The target was an OmpA-like domain from a bacterial protein. Its binding site ran along a helix and onto the neighboring strands and loops, with hydrophobic side chains bordered by polar and charged ones.

Target sequence: MYVNFDTDQTTIRPESEPTVAEVVTLLRQHPQLRLGVEGHTDNTGSPAHNRQLSQGRAQAVVAKLTQAGIATERLRAAGFGSDKPLVANDTEPHKAQNRRVELVKL

Starting binder: MSEEERERESERIEREIEELLRRIRAILRALANAPPGDPEGYRRNRRELRRLRIRLRLLMMLNGPSAERRRQQ

A model of the two together, with the target as the first chain:
């Protein structure tokens, strides 16, 4: 379950907004639920840049959730750079899939 | 969170998944049988189907074995 991004951006793509809305609904209906918000990049750019970019992506999703009223202590942001690709970084569609934030249960 | 609380939450999530599957199946039947004179009803059902599929994926993520795999490292 993923929120996607354009190259070098931390702005959530419009087609991912319904996913963010459903995450907010889920968190409201399950008040004991806590989520890890894990950012990722494709393999473009340096490792240091990608770690920083992926952290920014995780923080952008957290900001959307906190703006909707979700308590920050329920959320943990982390950036993984390009270290954990979802698919090979061999085509632009595959790279687009790697430019993502993953949600995990804490 | 106690083991009992964790088990009760998993059971609630499983029941919600079952309810979502019933609702998705009902909407798919409604879309397949949609009358031609209700385009707003058709569009409403398509939006609801998309929303329910997103929620189902989120619940499966929360209740799935991938949430447990990390402790095996």
């Amino acid at each position: 379950m993923y929120v996607n991004f354009d190259t070098d951006q931390t702005t959530i793509r419009p087609e991912s907004e319904p996913t963010v809305a459903e995450v907010v609904t889920l968190l409201r209906q399950h008040p004991q639920l806590r989520l890890g918000v894990e950012g990722h990049t494709d393999n473009t750019g340096s490792p240091a840049h990608n770690r920083q970019l992926s952290q920014g992506r995780a923080q952008a999703v957290v900001a959307k959730l906190t703006q909707a009223g979700i308590a920050t202590e329920r959320l943990r942001a982390a950036g993984f750079g390009s270290d954990k690709p979802l698919v090979a970084n061999d085509t632009e569609p595959h790279k687009a899939q790697n430019r993502r934030v993953e949600l995990v249960k804490l | 969170m106690s083991e009992e609380e964790r088990e009760r939450e998993s059971e609630r999530i499983e029941r919600e998944i079952e309810e979502l599957l019933r609702r998705i199946r009902a909407i798919l039947r409604a879309l397949a049988n949609a009358p031609p004179g209700d385009p707003e009803g058709y569009r409403r059902n398509r939006r609801e189907l998309r929303r329910l599929r997103i929620r189902l994926r989120l619940l499966m993520m929360l209740n799935g074995p991938s949430a447990e795999r990390r402790r095996q490292q």

The binder's second helix made most of the contacts. Its I54, L58 and L62 lay along a stretch of the target that included P18, V23, L26 and L33, while its R51 formed a salt bridge with the target's E22. From the first helix, E16 hydrogen-bonded to the target's H30.

All structures and binding outcomes here were computed, and none was measured. Each round applied changes to the best binder so far, called the reference, and was compared with it.

Round 1 tried E16→N + L58→F. E16 had hydrogen-bonded to the target's H30, and L58 had nestled among the target's M1, E22, V23 and L26. Predicted affinity fell. N16 made no lasting contact, and F58 traded the target's E22 for L35, while the binder's I54 and L62 each lost a contact. The larger ring may have unsettled its neighbors, though the missing hydrogen bond could also have mattered.

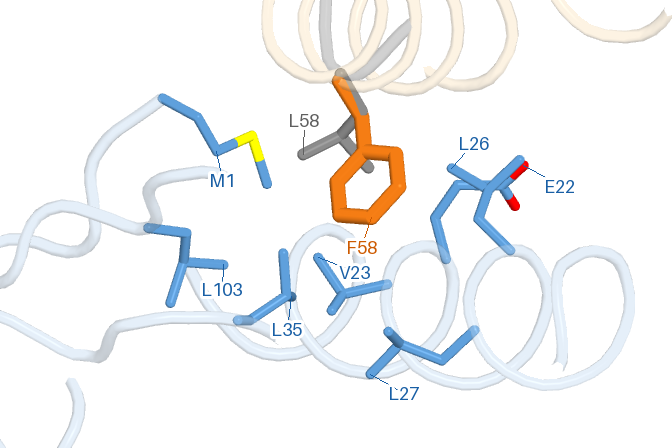
L58→F beside the target's M1, V23, L26 and L35, with the old side chain in gray, the new one in orange and target residues in blue. Each close-up shows one of several predicted models, with close polar atoms joined by dashes; the discussion ignores those that don't recur across predictions.

Round 2 made I13→H + L58→I. I13 had only grazed the target's H30, whereas L58 sat in the middle of the interface. Predicted binding was reduced, and the binder could no longer be placed reliably. Isoleucine is as hydrophobic as leucine but branches closer to the backbone, so shape may matter at position 58. The histidine's share could not be separated out.

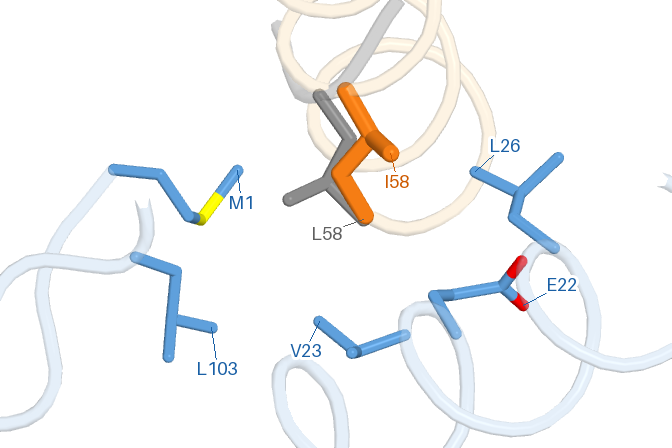
L58→I near the target's M1, E22, V23 and L26.

In round 3, I13→Q + E16→S replaced two residues facing the target's H30, one brushing it and the other hydrogen-bonded to it. The pair was computed to be unfavorable. No dependable arrangement of the complex emerged, perhaps because both of these holds on H30 were altered at once.

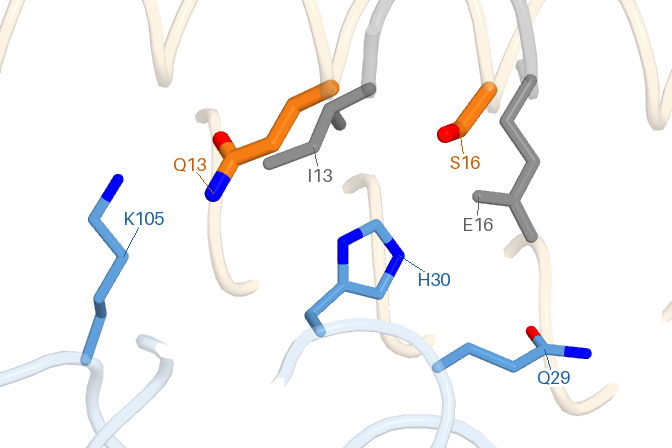
I13→Q + E16→S with the target's Q29 and H30.

Round 4 tested I54→Y + L58→N. I54 had rested against the target's P18, T19 and E22, next to L58's place by V23 and L26. Predicted affinity fell sharply, and the binder's position became uncertain. A polar amide would be expected to suit that hydrophobic surface poorly, and tyrosine may have been too bulky beside it.

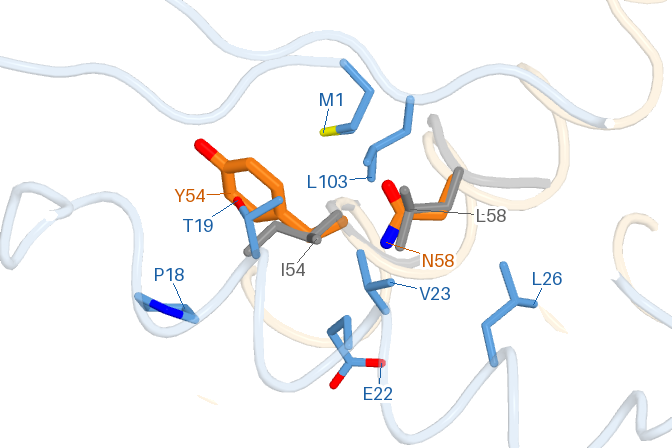
I54→Y + L58→N, laid onto the earlier design's pose, by the target's P18, T19, V23 and L26.

Round 5 introduced R50→N + L62→A. R50 had just reached the target's P18, and L62 had leaned on the target's L26 and L33. Predicted binding was improved, making this the new reference. N50 had no persistent contact, but A62 kept L33 and gained a backbone hydrogen bond to the target's K105. The binder's M61 also met the target's L35, and its I13 settled against H30. A smaller side chain at 62 plausibly let the helix end sit closer, although neither change was tested alone.

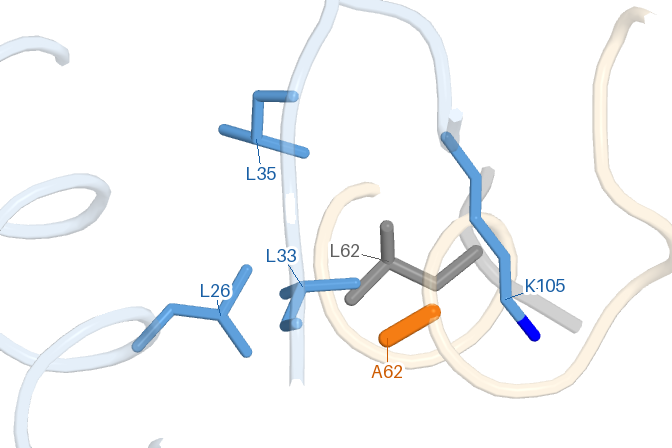
L62→A among the target's L26, L33, L35 and K105.

Round 6 brought R12→H + S66→W. R12 had hydrogen-bonded to the backbone of the target's Q29, and S66, in the loop after the second helix, had touched the target's K105 and L106. Predicted affinity dropped. H12 only skimmed the target's H30, W66 found no stable partner, and the binder's G64 and A67 lost their backbone hydrogen bonds to K105. The large tryptophan probably displaced the loop.

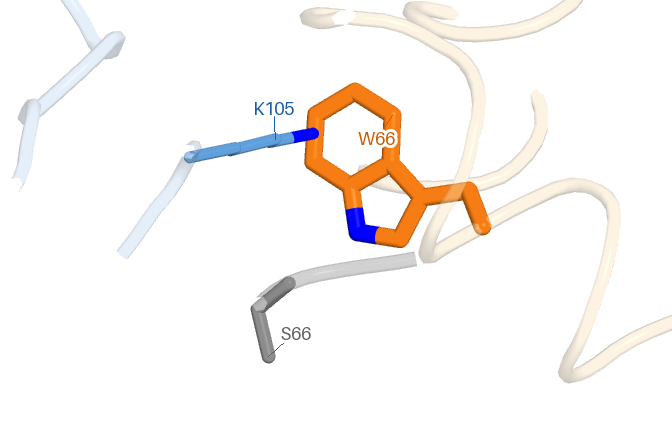
S66→W near the target's K105, with the old binder laid onto the new pose.

Round 7 combined M1→Q + R51→K. The binder's M1 had lain against the target's Q32, and R51 had formed the salt bridge to E22. Predicted binding was essentially unchanged. Q1 lost its contact, and K51 stayed against E22 without the bridge, while the binder's L59 reached the target's L26. Neither lost interaction seemed indispensable.

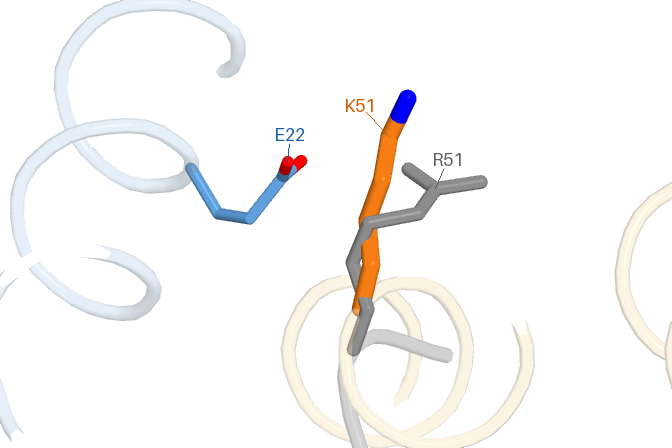
R51→K next to the target's E22.

In round 8 the changes were E9→F + M61→F. E9 had touched and hydrogen-bonded to the target's H30, and M61 had covered the strand residues L35, V104 and K105. Predicted affinity held about level. F9 lay against H30 and Q32, and F61 kept methionine's partners and added the target's L103, while the binder's M1 and A62 lost contacts. The strand surface apparently had room for a ring, with no net benefit from the pair.

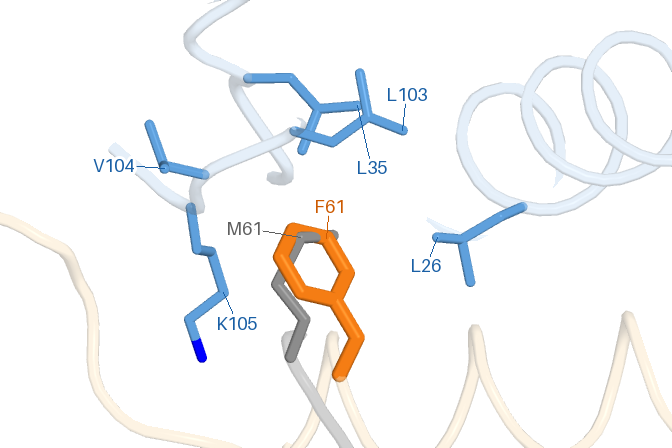
M61→F facing the target's L35, L103, V104 and K105.

Round 9 paired E5→A + R57→E. E5 had no regular contact with the target, and R57 had rested on the target's M1. Predicted binding stayed much the same. A5 remained out of contact, while E57 still touched M1 and added a hydrogen bond to its backbone. Tolerance of this reversal suggested that positive charge at 57 was not needed.

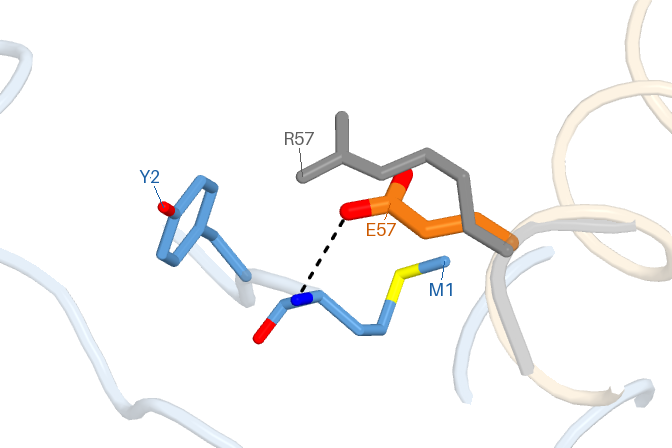
R57→E beside the target's M1 and Y2.

Round 10 tried R12→T + R69→E. R12 had bonded to the backbone of the target's Q29, and R69, in the third helix, had sat near the target's similarly positive K105. Predicted affinity rose, and this design became the reference. T12 merely brushed the target's H30, and E69 made no lasting contact. The binder's R55 gained the target's E22, while its S66 lost L106. Relief of charge repulsion was a likely reason for the gain, though the pair did not isolate it. The bond from R12 was evidently expendable.

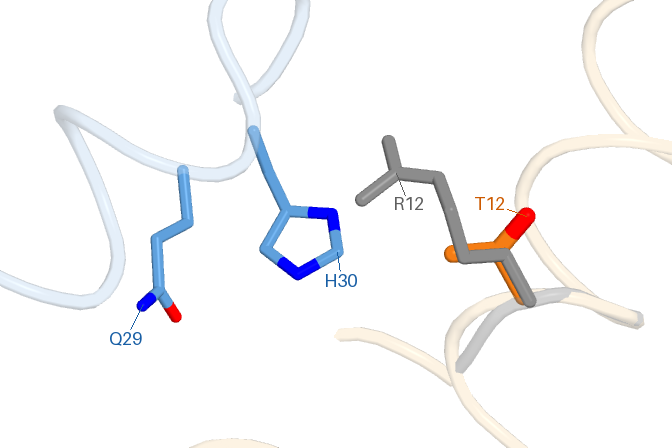
R12→T near the target's Q29 and H30.

Round 11 made A62→S + N63→M at the end of the second helix. A62 had touched the target's L33 and bonded through the backbone to K105, which N63 had lightly grazed. The combination was predicted to diminish binding greatly. S62 kept both of alanine's interactions and M63 had no consistent contact, so the contacts did little to explain the size of the loss. A hydroxyl beside leucine may have been costly, or asparagine may have helped the helix end turn.

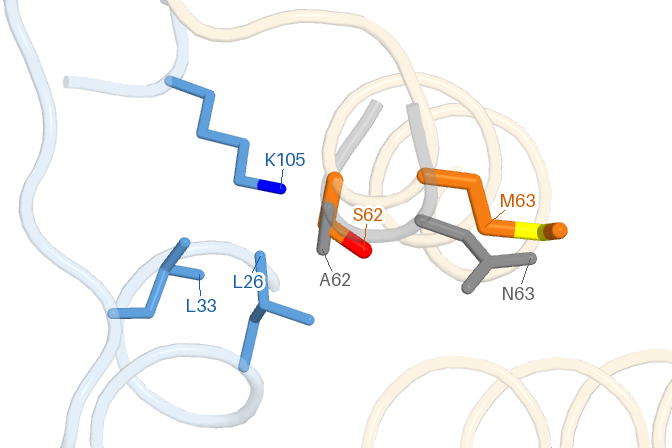
A62→S + N63→M by the target's L26, L33 and K105.

In round 12, R57→K + L58→R altered two neighbors that both touched the target's M1, with L58 also meeting E22, V23 and L26. Predicted binding was severely reduced, leaving no trustworthy placement of the binder. Since position 57 had tolerated even glutamate, the likelier cause was a charged arginine pushed against hydrophobic side chains.

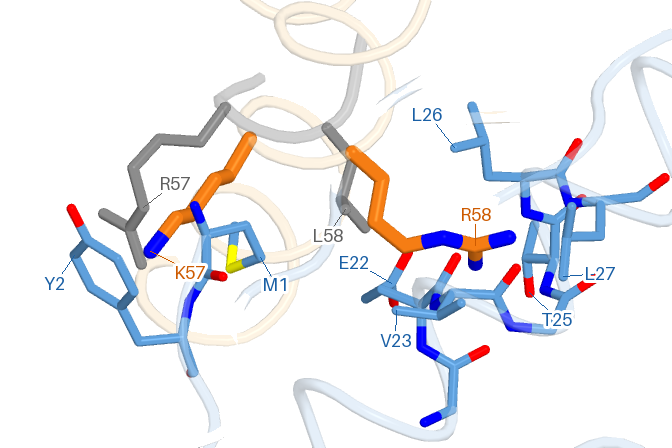
R57→K + L58→R, laid onto the earlier design's pose, around the target's M1, E22, V23 and L26.

Round 13 tested E16→D + L59→Y. E16 had its hydrogen bond to the target's H30, and L59 had made slight contact with L26 and H30. This pair was computed to be unfavorable. Yet D16 kept the bond, and Y59 pressed against both L26 and H30 and hydrogen-bonded to the target's Q29. The contacts offered no clear explanation, a reminder that a busier interface need not fare better.

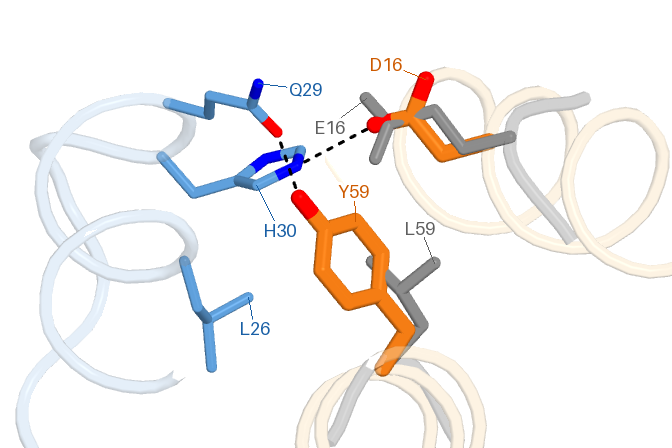
E16→D + L59→Y with the target's L26, Q29 and H30.

Round 14 introduced E9→L + E16→S. In the reference, E9 only skirted the target's H30 and Q32, while E16 hydrogen-bonded to H30. Predicted affinity barely moved. L9 lay against H30, S16 scarcely reached it, and the binder's L59 gained the target's L26. Either the hydrogen bond was worth little or the new nonpolar contacts made up for it.

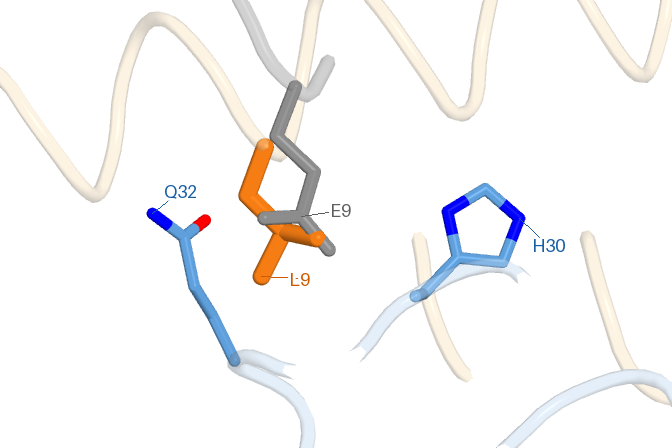
E9→L near the target's H30 and Q32.

Round 15 combined E16→S + M61→G, changing the hydrogen-bond partner of the target's H30 and the residue covering the target's L35, V104 and K105. Predicted affinity fell steeply, and the complex could not be modelled with confidence. Serine at 16 had just been tolerated alongside L9, which pointed toward the glycine. It would leave the strand surface uncovered and could also weaken the binder's helix.

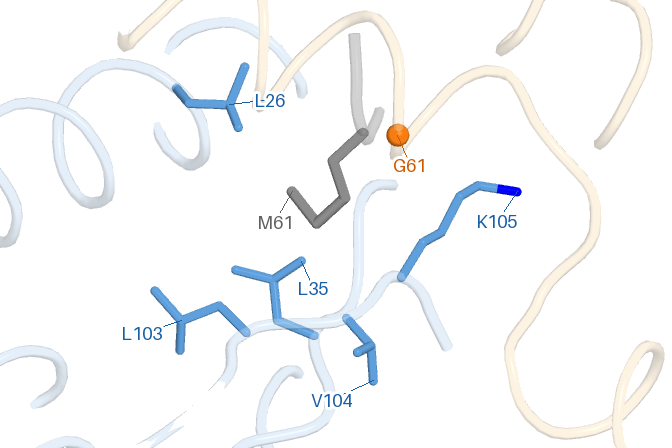
M61→G opposite the target's L35, L103, V104 and K105.

In round 16, R51→N + M61→I replaced the salt bridge partner of the target's E22 and, again, the methionine over L35, V104 and K105. Predicted binding was reduced. N51 made only glancing contact with the target's P18 and E22, and I61 retained just K105. Both side chains seemed to lack the reach of lysine at 51 and phenylalanine at 61, which had been tolerated, so either could have contributed.

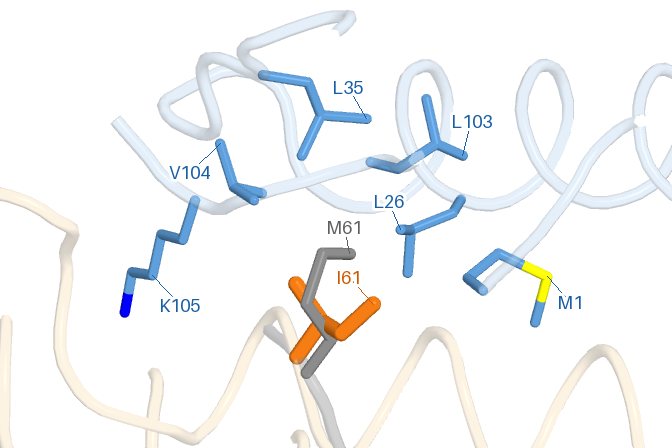
M61→I near the target's L35, V104 and K105.

Round 17 tried L20→T + R23→Q, at two positions in the first helix that had no sustained contact with the target. The pair was predicted to boost binding and was carried forward as the reference. Neither new residue engaged the target, and the binder's R55 lost its contact with E22, so the contacts did not account for the gain. An indirect effect on the binder's helix packing or charge was possible.

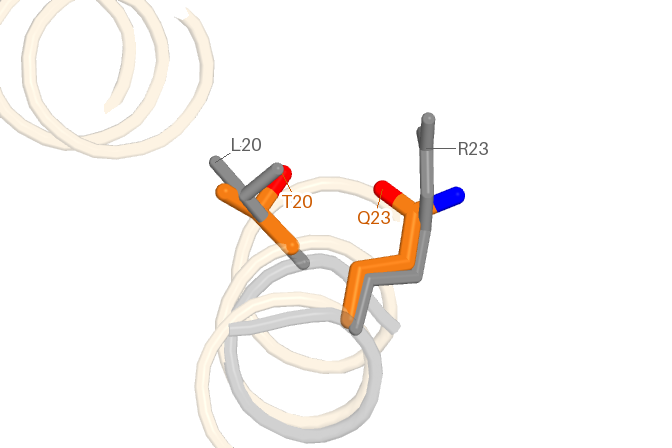
L20→T + R23→Q, with no target residue close enough to be drawn.

Round 18 made I13→Y + R70→L. I13 had rested against the target's H30, and R70 had faintly touched V104 and K105. Predicted binding was about unchanged. Y13 kept the H30 contact, L70 had no steady partner, and the binder's L59 met the target's L26. A ring could apparently stand in for isoleucine at this edge of the site.

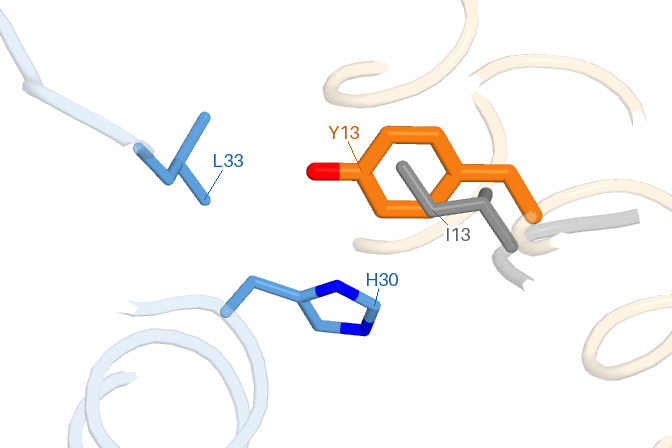
I13→Y beside the target's H30 and L33.

The best design overall came from round 17 and carried R12→T + L20→T + R23→Q + R50→N + L62→A + R69→E. Its predicted binding was far better than that of the starting binder, and its interface was modelled with confidence.

Final binder: MSEEERERESETIEREIEETLRQIRAILRALANAPPGDPEGYRRNRRELNRLRIRLRLLMMANGPSAEERRQQ

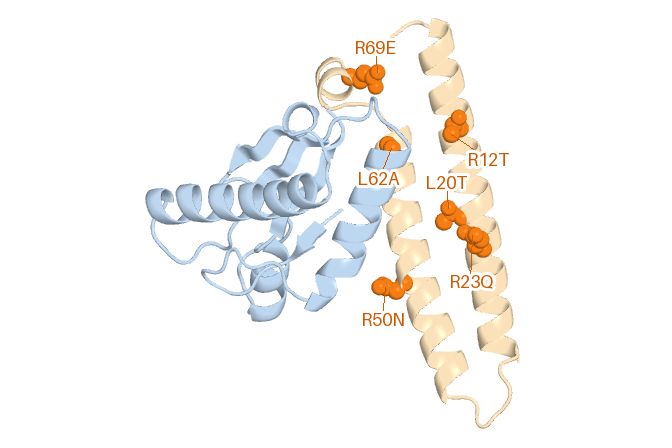
The whole final complex, with the target in pale blue, the binder in pale orange and side chains that differ from the start as orange spheres.

For this target, the predictions favored a helix with closely fitted hydrophobic side chains: isoleucine at 54 against the target's P18, T19 and E22, leucine at 58 against M1 and V23, and methionine or phenylalanine at 61 over L35, V104 and K105. Every design that replaced the binder's L58 fared worse, as did those with glycine or isoleucine at 61, though each also carried another change.

Beyond that core, the predictions favored a small, nonpolar alanine at 62 and a loop that let the backbones of binder residues 62, 64 and 67 hydrogen-bond to the target's K105. They argued for avoiding bulk at 66 and positive charge at 69, and for caution with the pairs A62→S + N63→M and E16→D + L59→Y.

At the edges, the predictions allowed more freedom: a long basic residue at 51 by the target's E22, either charge at 57, and several ways of meeting the target's H30 from positions 9, 13 and 16, with isoleucine or tyrosine preferred at 13. What they favored most consistently was keeping the hydrophobic core covered and the binder's backbone close to the target's K105.